The target is a DUF2147 domain-containing protein from Flavobacteriaceae. Its binding site was a largely hydrophobic face of beta strands, bordered by loops carrying polar and acidic residues.

Target sequence: MNKIYVLFTLIIMSNLSLAQDEKLVGTWVGNDKEGILIKFIFDDEGYVTMVSDGVEFGGKKFDVNGISASMKYKTDQSVNPHKVNYLLKDLSGEYPTTTMGGVYQYINDNSIKFRINPNLGESYDRFVDEVDEDTFILKKE

The starting design, a 66-residue minibinder: MKKKKYKFSRIIVGLAAYVIGMAEGGLPPPPKSPEDQEEYEKKMEKYLEEAIEYLEEKRKENKAKQ

The predicted pose of the binder on its target:
């Protein structure tokens, strides 16, 4: 095989690896600092759903006040802590895609720590020493 | 903003407020001055209240389906 083809193949495989964290797929459940139950549901198609007190928000398609939207996730496992971004897309295309995000770290095979910035267009790049209101310690369901 | 128990995490309330703001003509960009900060906060408070109402209605709908 030509060295050019091998390099091209490696670049493609590297990009695919950065787009997915297979261990993240599933349902992660816990409480926020206020004691409110929250779930993060990451599917294998790259969509994320949040559930708070039984109300779902996100996924492949959801409707809010006449706007149809989707919420995808993308991870960057090349940095420490790992980064995650949520991409909120208006399916009509009238409004630009908006991002929010933060960092995550596996505590063990069934426990994960997230710190997600609730402000749109912003992201956290690190954890803080104390568990703040934007930090979630979740267990895999 | 009053300190109320919303029964919803800040992250989902913020996301809902954003989509409601889009439906109502769009949110302004993040403020870069103190004057812009006050106006931004007033608009966001309105959308946050609407977001909480929306989420409460969705919760009631989910209970009615059970």
């Amino acid at each position: 095989m030509n060295k050019i083809y091998v390099l091209f193949t490696l670049i493609i495989m590297s990009n695919l690896s950065l787009a997915q964290d297979e261990k993240l797929v599933g349902t992660w459940v816990g409480n926020d600092k206020e004691g409110i139950l929250i779930k993060f549901i990451f599917d294998d198609e790259g969509y994320v759903t949040m559930v708070s007190d039984g109300v779902e928000f996100g996924g492949k398609k959801f409707d809010v006040n006449g706007i149809s939207a989707s919420m995808k996730y993308k991870t960057d496992q090349s940095v420490n802590p790992h980064k995650v971004n949520y991409l909120l897309k208006d399916l009509s295309g009238e409004y630009p895609t908006t991002t929010m995000g933060g960092v995550y770290q596996y505590i063990n095979d069934n426990s994960i720590k997230f710190r997600i910035n609730p402000n749109l267009g912003e992201s956290y790049d690190r954890f803080v020493d104390e568990v703040d209101e934007d930090t979630f310690i979740l267990k895999k369901e | 903003m009053k300190k109320k128990k919303y029964k919803f995490s800040r992250i989902i309330v913020g996301l809902a407020a954003y989509v409601i703001g889009m439906a109502e003509g769009g949110l302004p960009p993040p403020p870069k001055s103190p004057e812009d900060q006050e106006e931004y906060e007033k608009k966001m408070e309105k959308y946050l209240e609407e977001a909480i109402e929306y989420l409460e209605e969705k919760r009631k709908e989910n209970k009615a389906k059970q």

All structures and binding changes described here came from computation, and none was measured.

The binder's first helix lay across the strands, with I11, I12, L15, Y18 and V19 facing a surface that included target M50, F57, L88 and M100. Its second helix ran along the edge, near target D53, V55 and V64. Each candidate introduced one or two swaps into the best design so far, called the reference, and was compared with it.

## Candidate 1: Y54W

Y54W, in the second helix, was computed to be neutral. The tyrosine had rested against target V64 and hydrogen-bonded to the backbone of target D63. Tryptophan kept only the V64 contact, so its larger ring found no new partner, while the lost bond carried no evident cost.

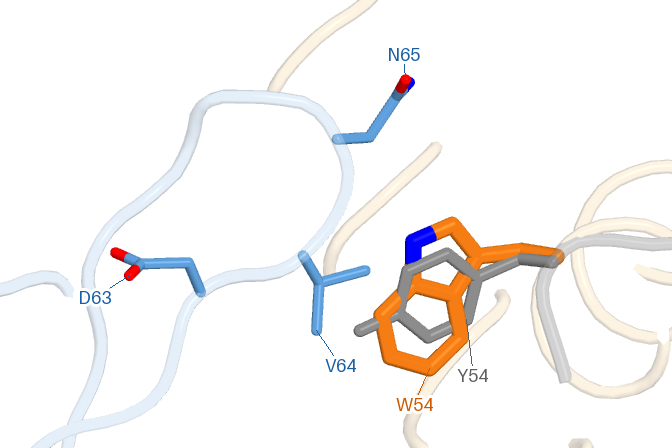
Binder swap Y54W beside target D63, V64 and N65, with the old side chain in gray, the new one in orange and target residues in blue. In every panel, a dashed line is a polar contact in that particular model; only those that persist from model to model count as bonds in the text.

## Candidate 2: L55F

The calculation neither favored nor disfavored L55F. This second-helix leucine had only grazed target V55, whereas phenylalanine settled against target V55 and F57, and binder I12 reached target M50. The added hydrophobic contact was not enough to displace the reference.

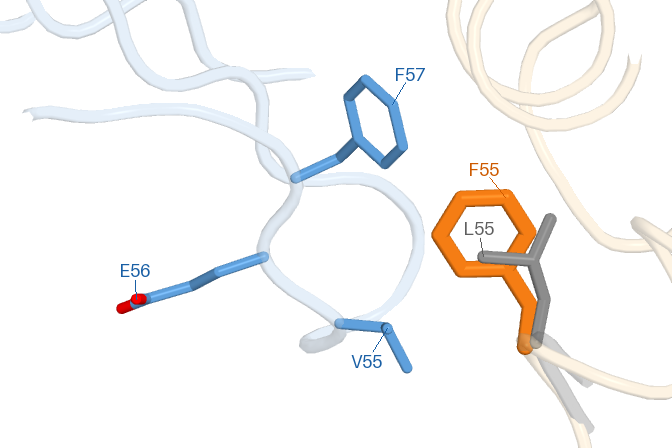
Binder swap L55F with target V55, E56 and F57.

## Candidate 3: P29A/Y40F

P29A/Y40F left predicted binding about where it was. Neither binder position, 29 in a loop or 40 in the second helix, had a lasting target contact before or after, which fit the result. Binder I11 lost its contact with target M100 without apparent penalty.

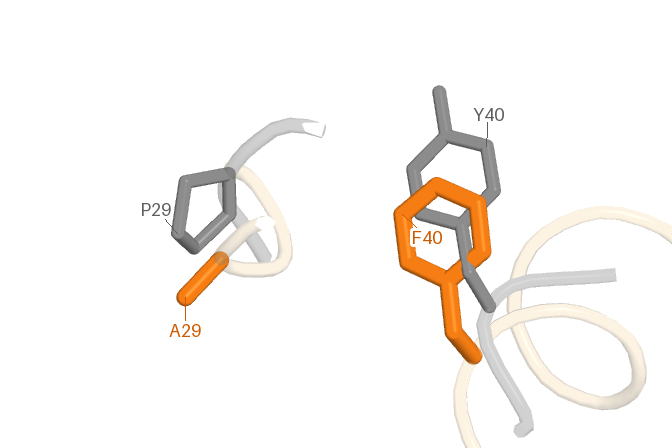
Binder swaps P29A/Y40F, with no target residue near enough to be drawn.

## Candidate 4: K5P

With K5P, the design was about as likely to bind as the reference, by the model. Proline removed a positive charge and restricted the backbone of the binder's opening loop, but neither it nor the lysine engaged the target consistently.

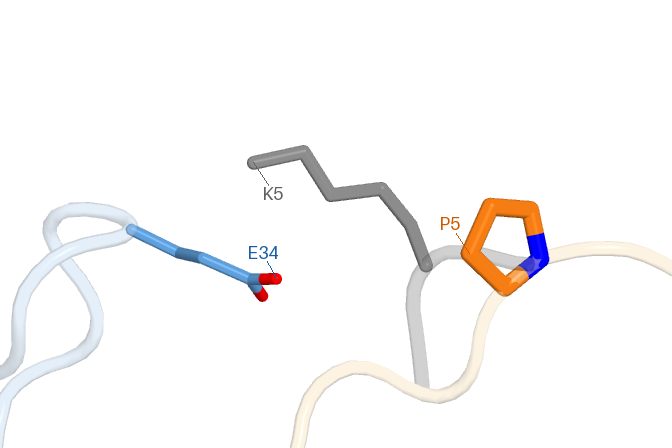
Binder swap K5P with target E34.

## Candidate 5: I20Y/M22L

The first-helix pair I20Y/M22L made no appreciable difference to computed binding. Binder I20 had skimmed target V64 and N65, while tyrosine lay against N65 and formed a backbone hydrogen bond with it. At binder position 22, leucine retained methionine's packing and backbone hydrogen bond with target Y95, but exchanged target D90 for I67. Neither swap was kept.

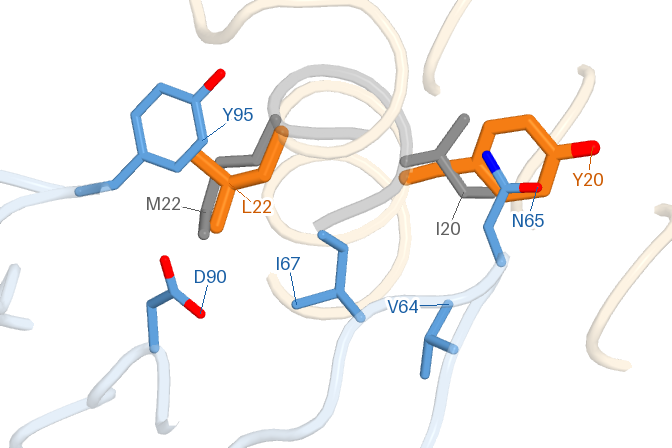
Binder swaps I20Y/M22L among target V64, N65, I67, D90 and Y95.

## Candidate 6: Y18L/V19M

Y18L/V19M, also in the first helix, was predicted neither to boost nor to diminish binding. Leucine at binder position 18 still touched target L88, T98 and L120, but lacked tyrosine's hydrogen bond to T98. Methionine at 19 kept valine's partners and extended to target F57, F62 and A69. A gain at one position may have offset a loss at the other, though the pair could not establish that.

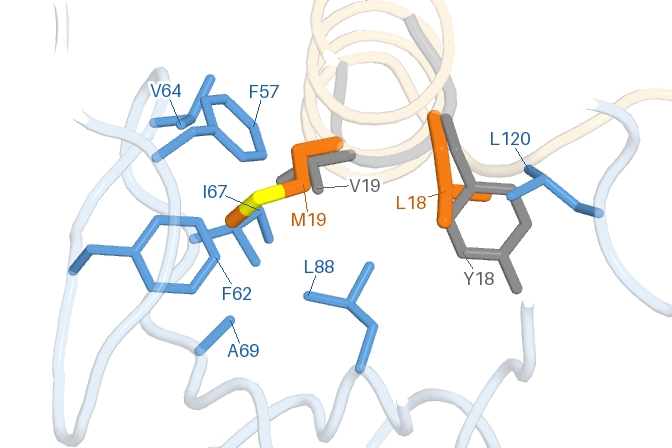
Binder swaps Y18L/V19M with target F57, F62, V64, I67, A69, L88 and L120.

## Candidate 7: K7N

The calculation was indifferent to K7N in the opening loop. Lysine had brushed target I36, S52 and D53, and the shorter, uncharged asparagine sat more firmly against D53. Meanwhile, binder I11 parted from target M100.

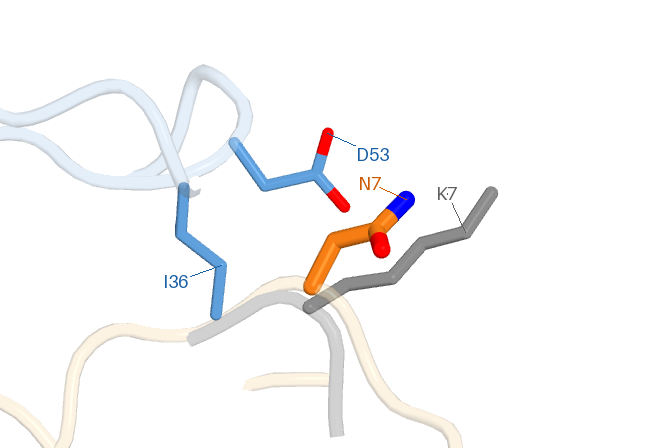
Binder swap K7N near target I36 and D53.

## Candidate 8: R10K/Y54M

R10K/Y54M was computed to be on a par with the reference. In the first helix, lysine preserved arginine's salt bridges to target E133 and D134 while its packing moved from E133 to target P118, suggesting that either positive side chain could serve this acidic loop. Methionine at binder position 54 kept target V64 but gave up the hydrogen bond to target D63.

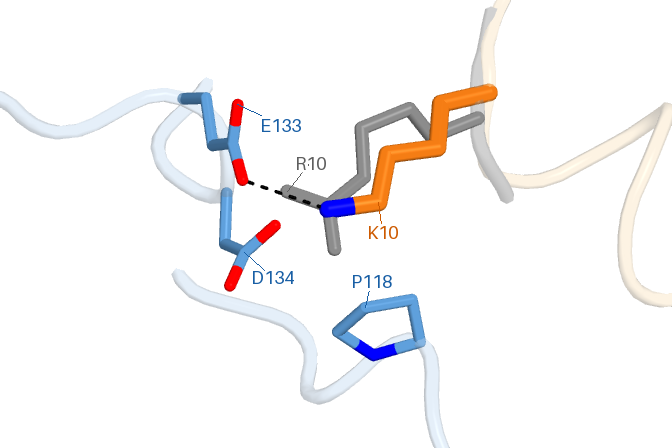
Binder swap R10K with target P118, E133 and D134.

## Candidate 9: Y54F

Predicted binding held steady with Y54F, and the starting design remained the reference. Removing the hydroxyl eliminated the hydrogen bond to the backbone of target D63, while the ring stayed against target V64. This small chemical change suggested that the bond contributed little, perhaps because water could satisfy the same groups.

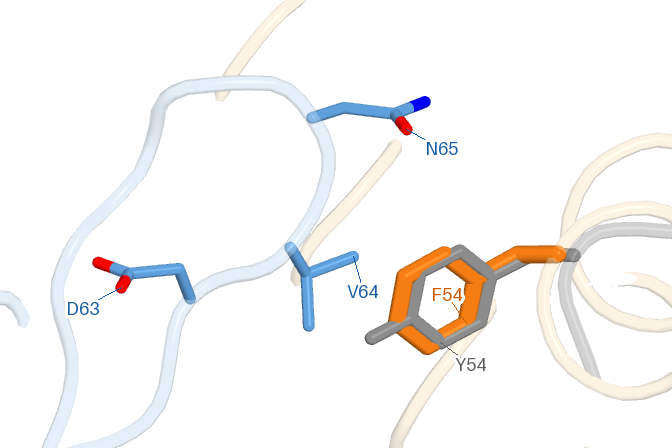
Binder swap Y54F beside target D63, V64 and N65.

## Candidate 10: E53P/Y54W

E53P/Y54W was predicted to boost binding, and this candidate became the reference. Binder position 53 made no steady target contact as either glutamate or proline. The neighboring tryptophan lost tyrosine's bond to target D63, but now lay against target F57, V64 and N65 and hydrogen-bonded to N65. Farther away, binder R10 gained target P118 and binder I11 gained target I38 and F40, while binder F8 and S9 let go of target S52.

Y54W alone had been neutral, so the proline may have altered the second helix enough to seat the ring differently. E53P was never tried alone, however, and the credit belonged to the pair.

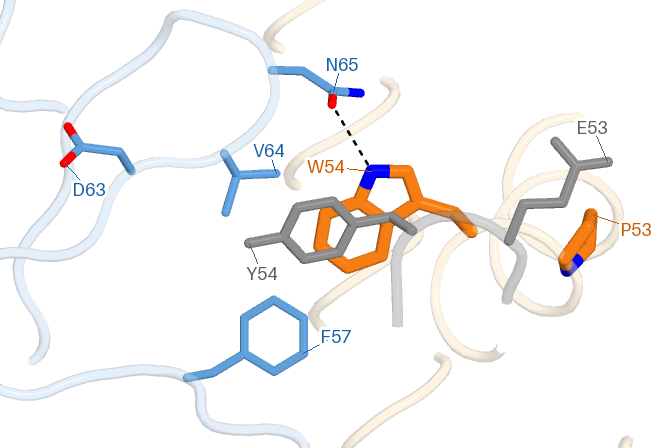
Binder swaps E53P/Y54W with target F57, D63, V64 and N65.

## Candidate 11: F8L

The loop swap F8L was disfavored by the calculation. Phenylalanine had made only glancing contact with target I36 and V55. Leucine fitted against target S52 and V55, and binder S9 gained hydrogen bonds to target D32 and S52. However, binder R10 lost target P118, and binder I11 lost target I38 and F40. A closer fit in the loop may have come at the expense of the adjoining helix.

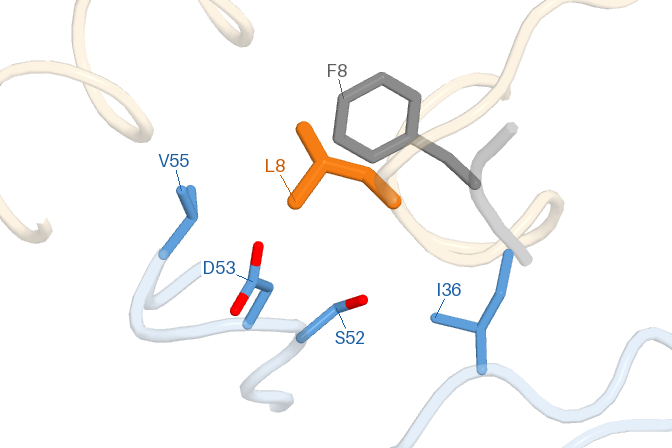
Binder swap F8L near target I36, S52, D53 and V55.

## Candidate 12: R10H/L27F

R10H/L27F made the design less likely to bind, by the model. Histidine, shorter than arginine and mostly uncharged, lost the salt bridges to target E133 and D134 and the contact with target P118. In the binder's connecting loop, position 27 switched from target Y95 to L120, and the binder as a whole shifted. Lost charge pairing was a plausible cause, consistent with the earlier tolerance of lysine, but the two swaps were not separated.

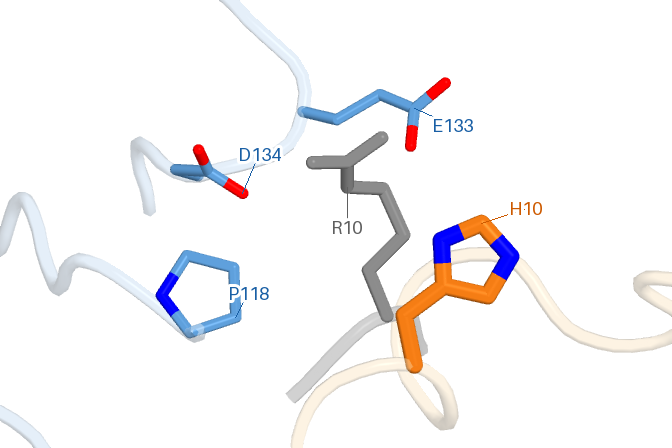
Binder swap R10H with target P118, E133 and D134.

## Candidate 13: K4L/R59W

K4L/R59W was computed to be unfavorable. Binder position 4, in the opening loop, had no lasting target contact in either form. In the second helix, R59 had formed a salt bridge with target D53. Tryptophan still touched that aspartate and hydrogen-bonded to it, but offered no opposing charge. That may have been a poor trade, although an effect of K4L could not be excluded.

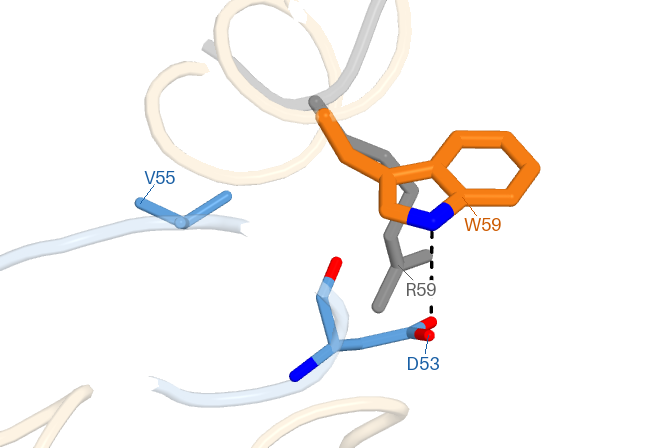
Binder swap R59W beside target D53 and V55.

## Candidate 14: M22Y

M22Y, near the end of the first helix, was predicted to diminish binding. Methionine had contacted target I67 and Y95, whereas tyrosine met I67 and D90. At the other end of the helix, binder I11 lost target I38, F40 and P118. The rigid ring may have suited this spot less well than an aliphatic chain, since leucine had retained target Y95 in an earlier neutral pair.

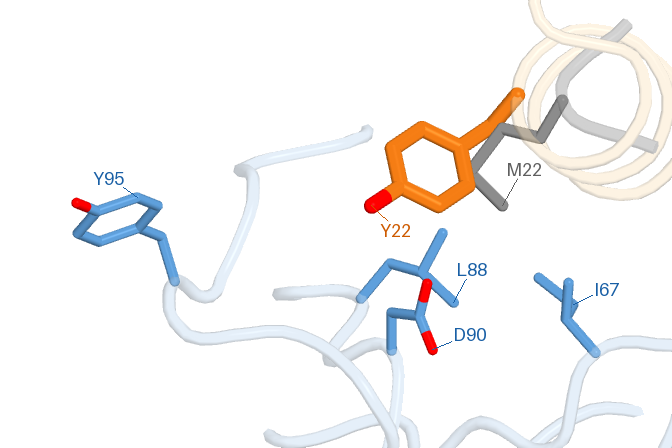
Binder swap M22Y among target I67, L88, D90 and Y95.

## Candidate 15: I11L

The calculation disfavored I11L in the first helix. Both side chains contacted target F40, M50, M100, P118 and F136, with leucine exchanging target I38 for I116. Such similar contacts did not readily explain the result. Isoleucine branches closer to the backbone, and that shape may have matched this hydrophobic pocket better.

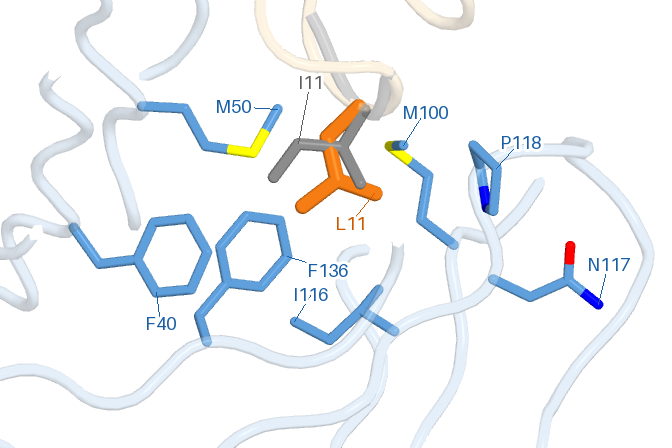
Binder swap I11L with target F40, M50, M100, I116, P118 and F136.

## Candidate 16: V19L

V19L was computed to be favorable and joined E53P/Y54W in the reference. Valine had touched target V64 and I67. Leucine, one carbon larger, kept V64 and left I67 for the rings of target F57 and F62. Binder L55 also gained target V55, while binder A23 lost target N65.

Reaching the aromatic patch probably improved hydrophobic burial beneath the first helix. Methionine had reached it too without a net gain, but had been accompanied by Y18L in a different reference.

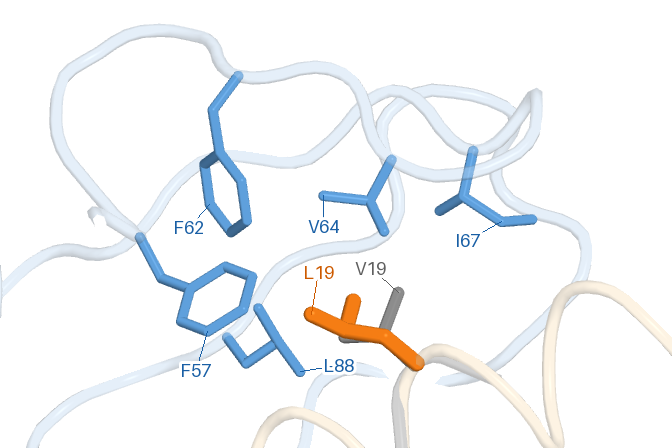
Binder swap V19L with target F57, F62, V64, I67 and L88.

## Candidate 17: S9A

With S9A, the design was less likely to bind, by the model. Serine, just before the first helix, had hydrogen-bonded to target D32, while alanine had no hydroxyl and merely grazed target S52. The binder shifted: its F8 met target I38 and F40, but its I12, Y18 and L27 lost target I38, L88 and Y95, respectively. The small polar side chain may therefore have helped to position the whole helix.

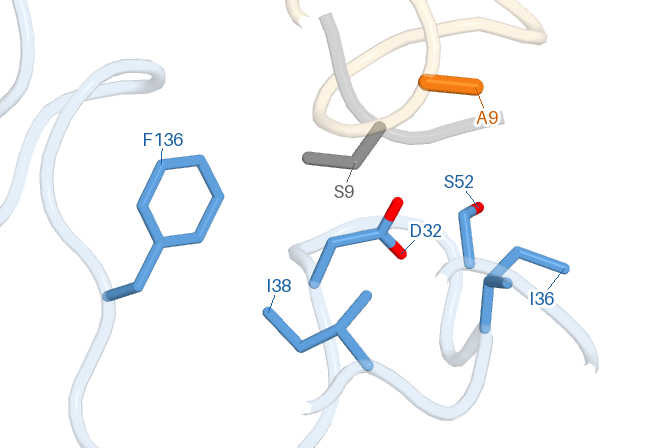
Binder swap S9A near target D32, I36, I38, S52 and F136.

## Candidate 18: G14I

G14I was favored by the calculation and was kept. Glycine had scarcely reached target P118 and L120, whereas isoleucine rested against P118. The binder's connecting loop also engaged target Y95, through a backbone hydrogen bond from L27 and packing from P29, although binder I11, I12 and L15 lost target F136, I38 and M50, respectively. Isoleucine may have filled unused space, and replacing a flexible glycine may also have steadied the first helix.

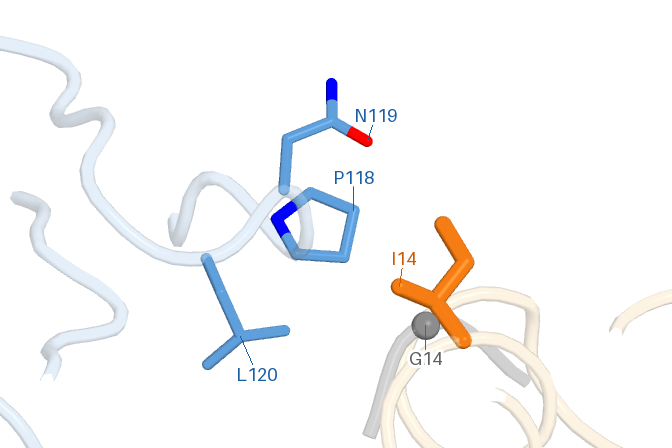
Binder swap G14I beside target P118, N119 and L120.

## The resulting design

The best design overall carried G14I/V19L/E53P/Y54W and was predicted to bind far better than the start.

Final sequence: MKKKKYKFSRIIVILAAYLIGMAEGGLPPPPKSPEDQEEYEKKMEKYLEEAIPWLEEKRKENKAKQ

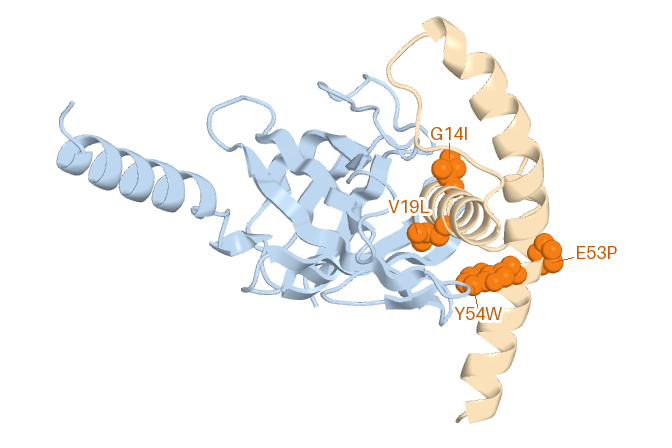
The whole final complex, with the target in pale blue, the binder in pale orange and side chains that differ from the start as orange spheres.

## What the target wanted from a binder

The predictions favored a hydrophobic first helix fitted closely to the target's strands. Binder I11, I12, L15 and Y18 covered the surface around target M50, F57, L88 and M100, with isoleucine preferred over leucine at 11. Larger aliphatic side chains were favored at binder position 14, where isoleucine met target P118, and at 19, where leucine reached target F57 and F62. In the second helix, tryptophan at 54 was favored in combination with proline at 53.

Around that core, the predictions supported keeping partners for the target's acidic residues: serine at binder position 9 for target D32, arginine or lysine at 10 for target E133 and D134, and arginine at 59 for target D53. The case for the two charged positions was less certain because it rested on paired swaps.

The calculations argued against removing those polar partners, or placing leucine at binder position 8 or tyrosine at 22. Extra contact at the rim did not by itself improve predicted binding, and several disfavored swaps disturbed packing well beyond the altered residue, so each side chain was best judged by the fit of the whole interface.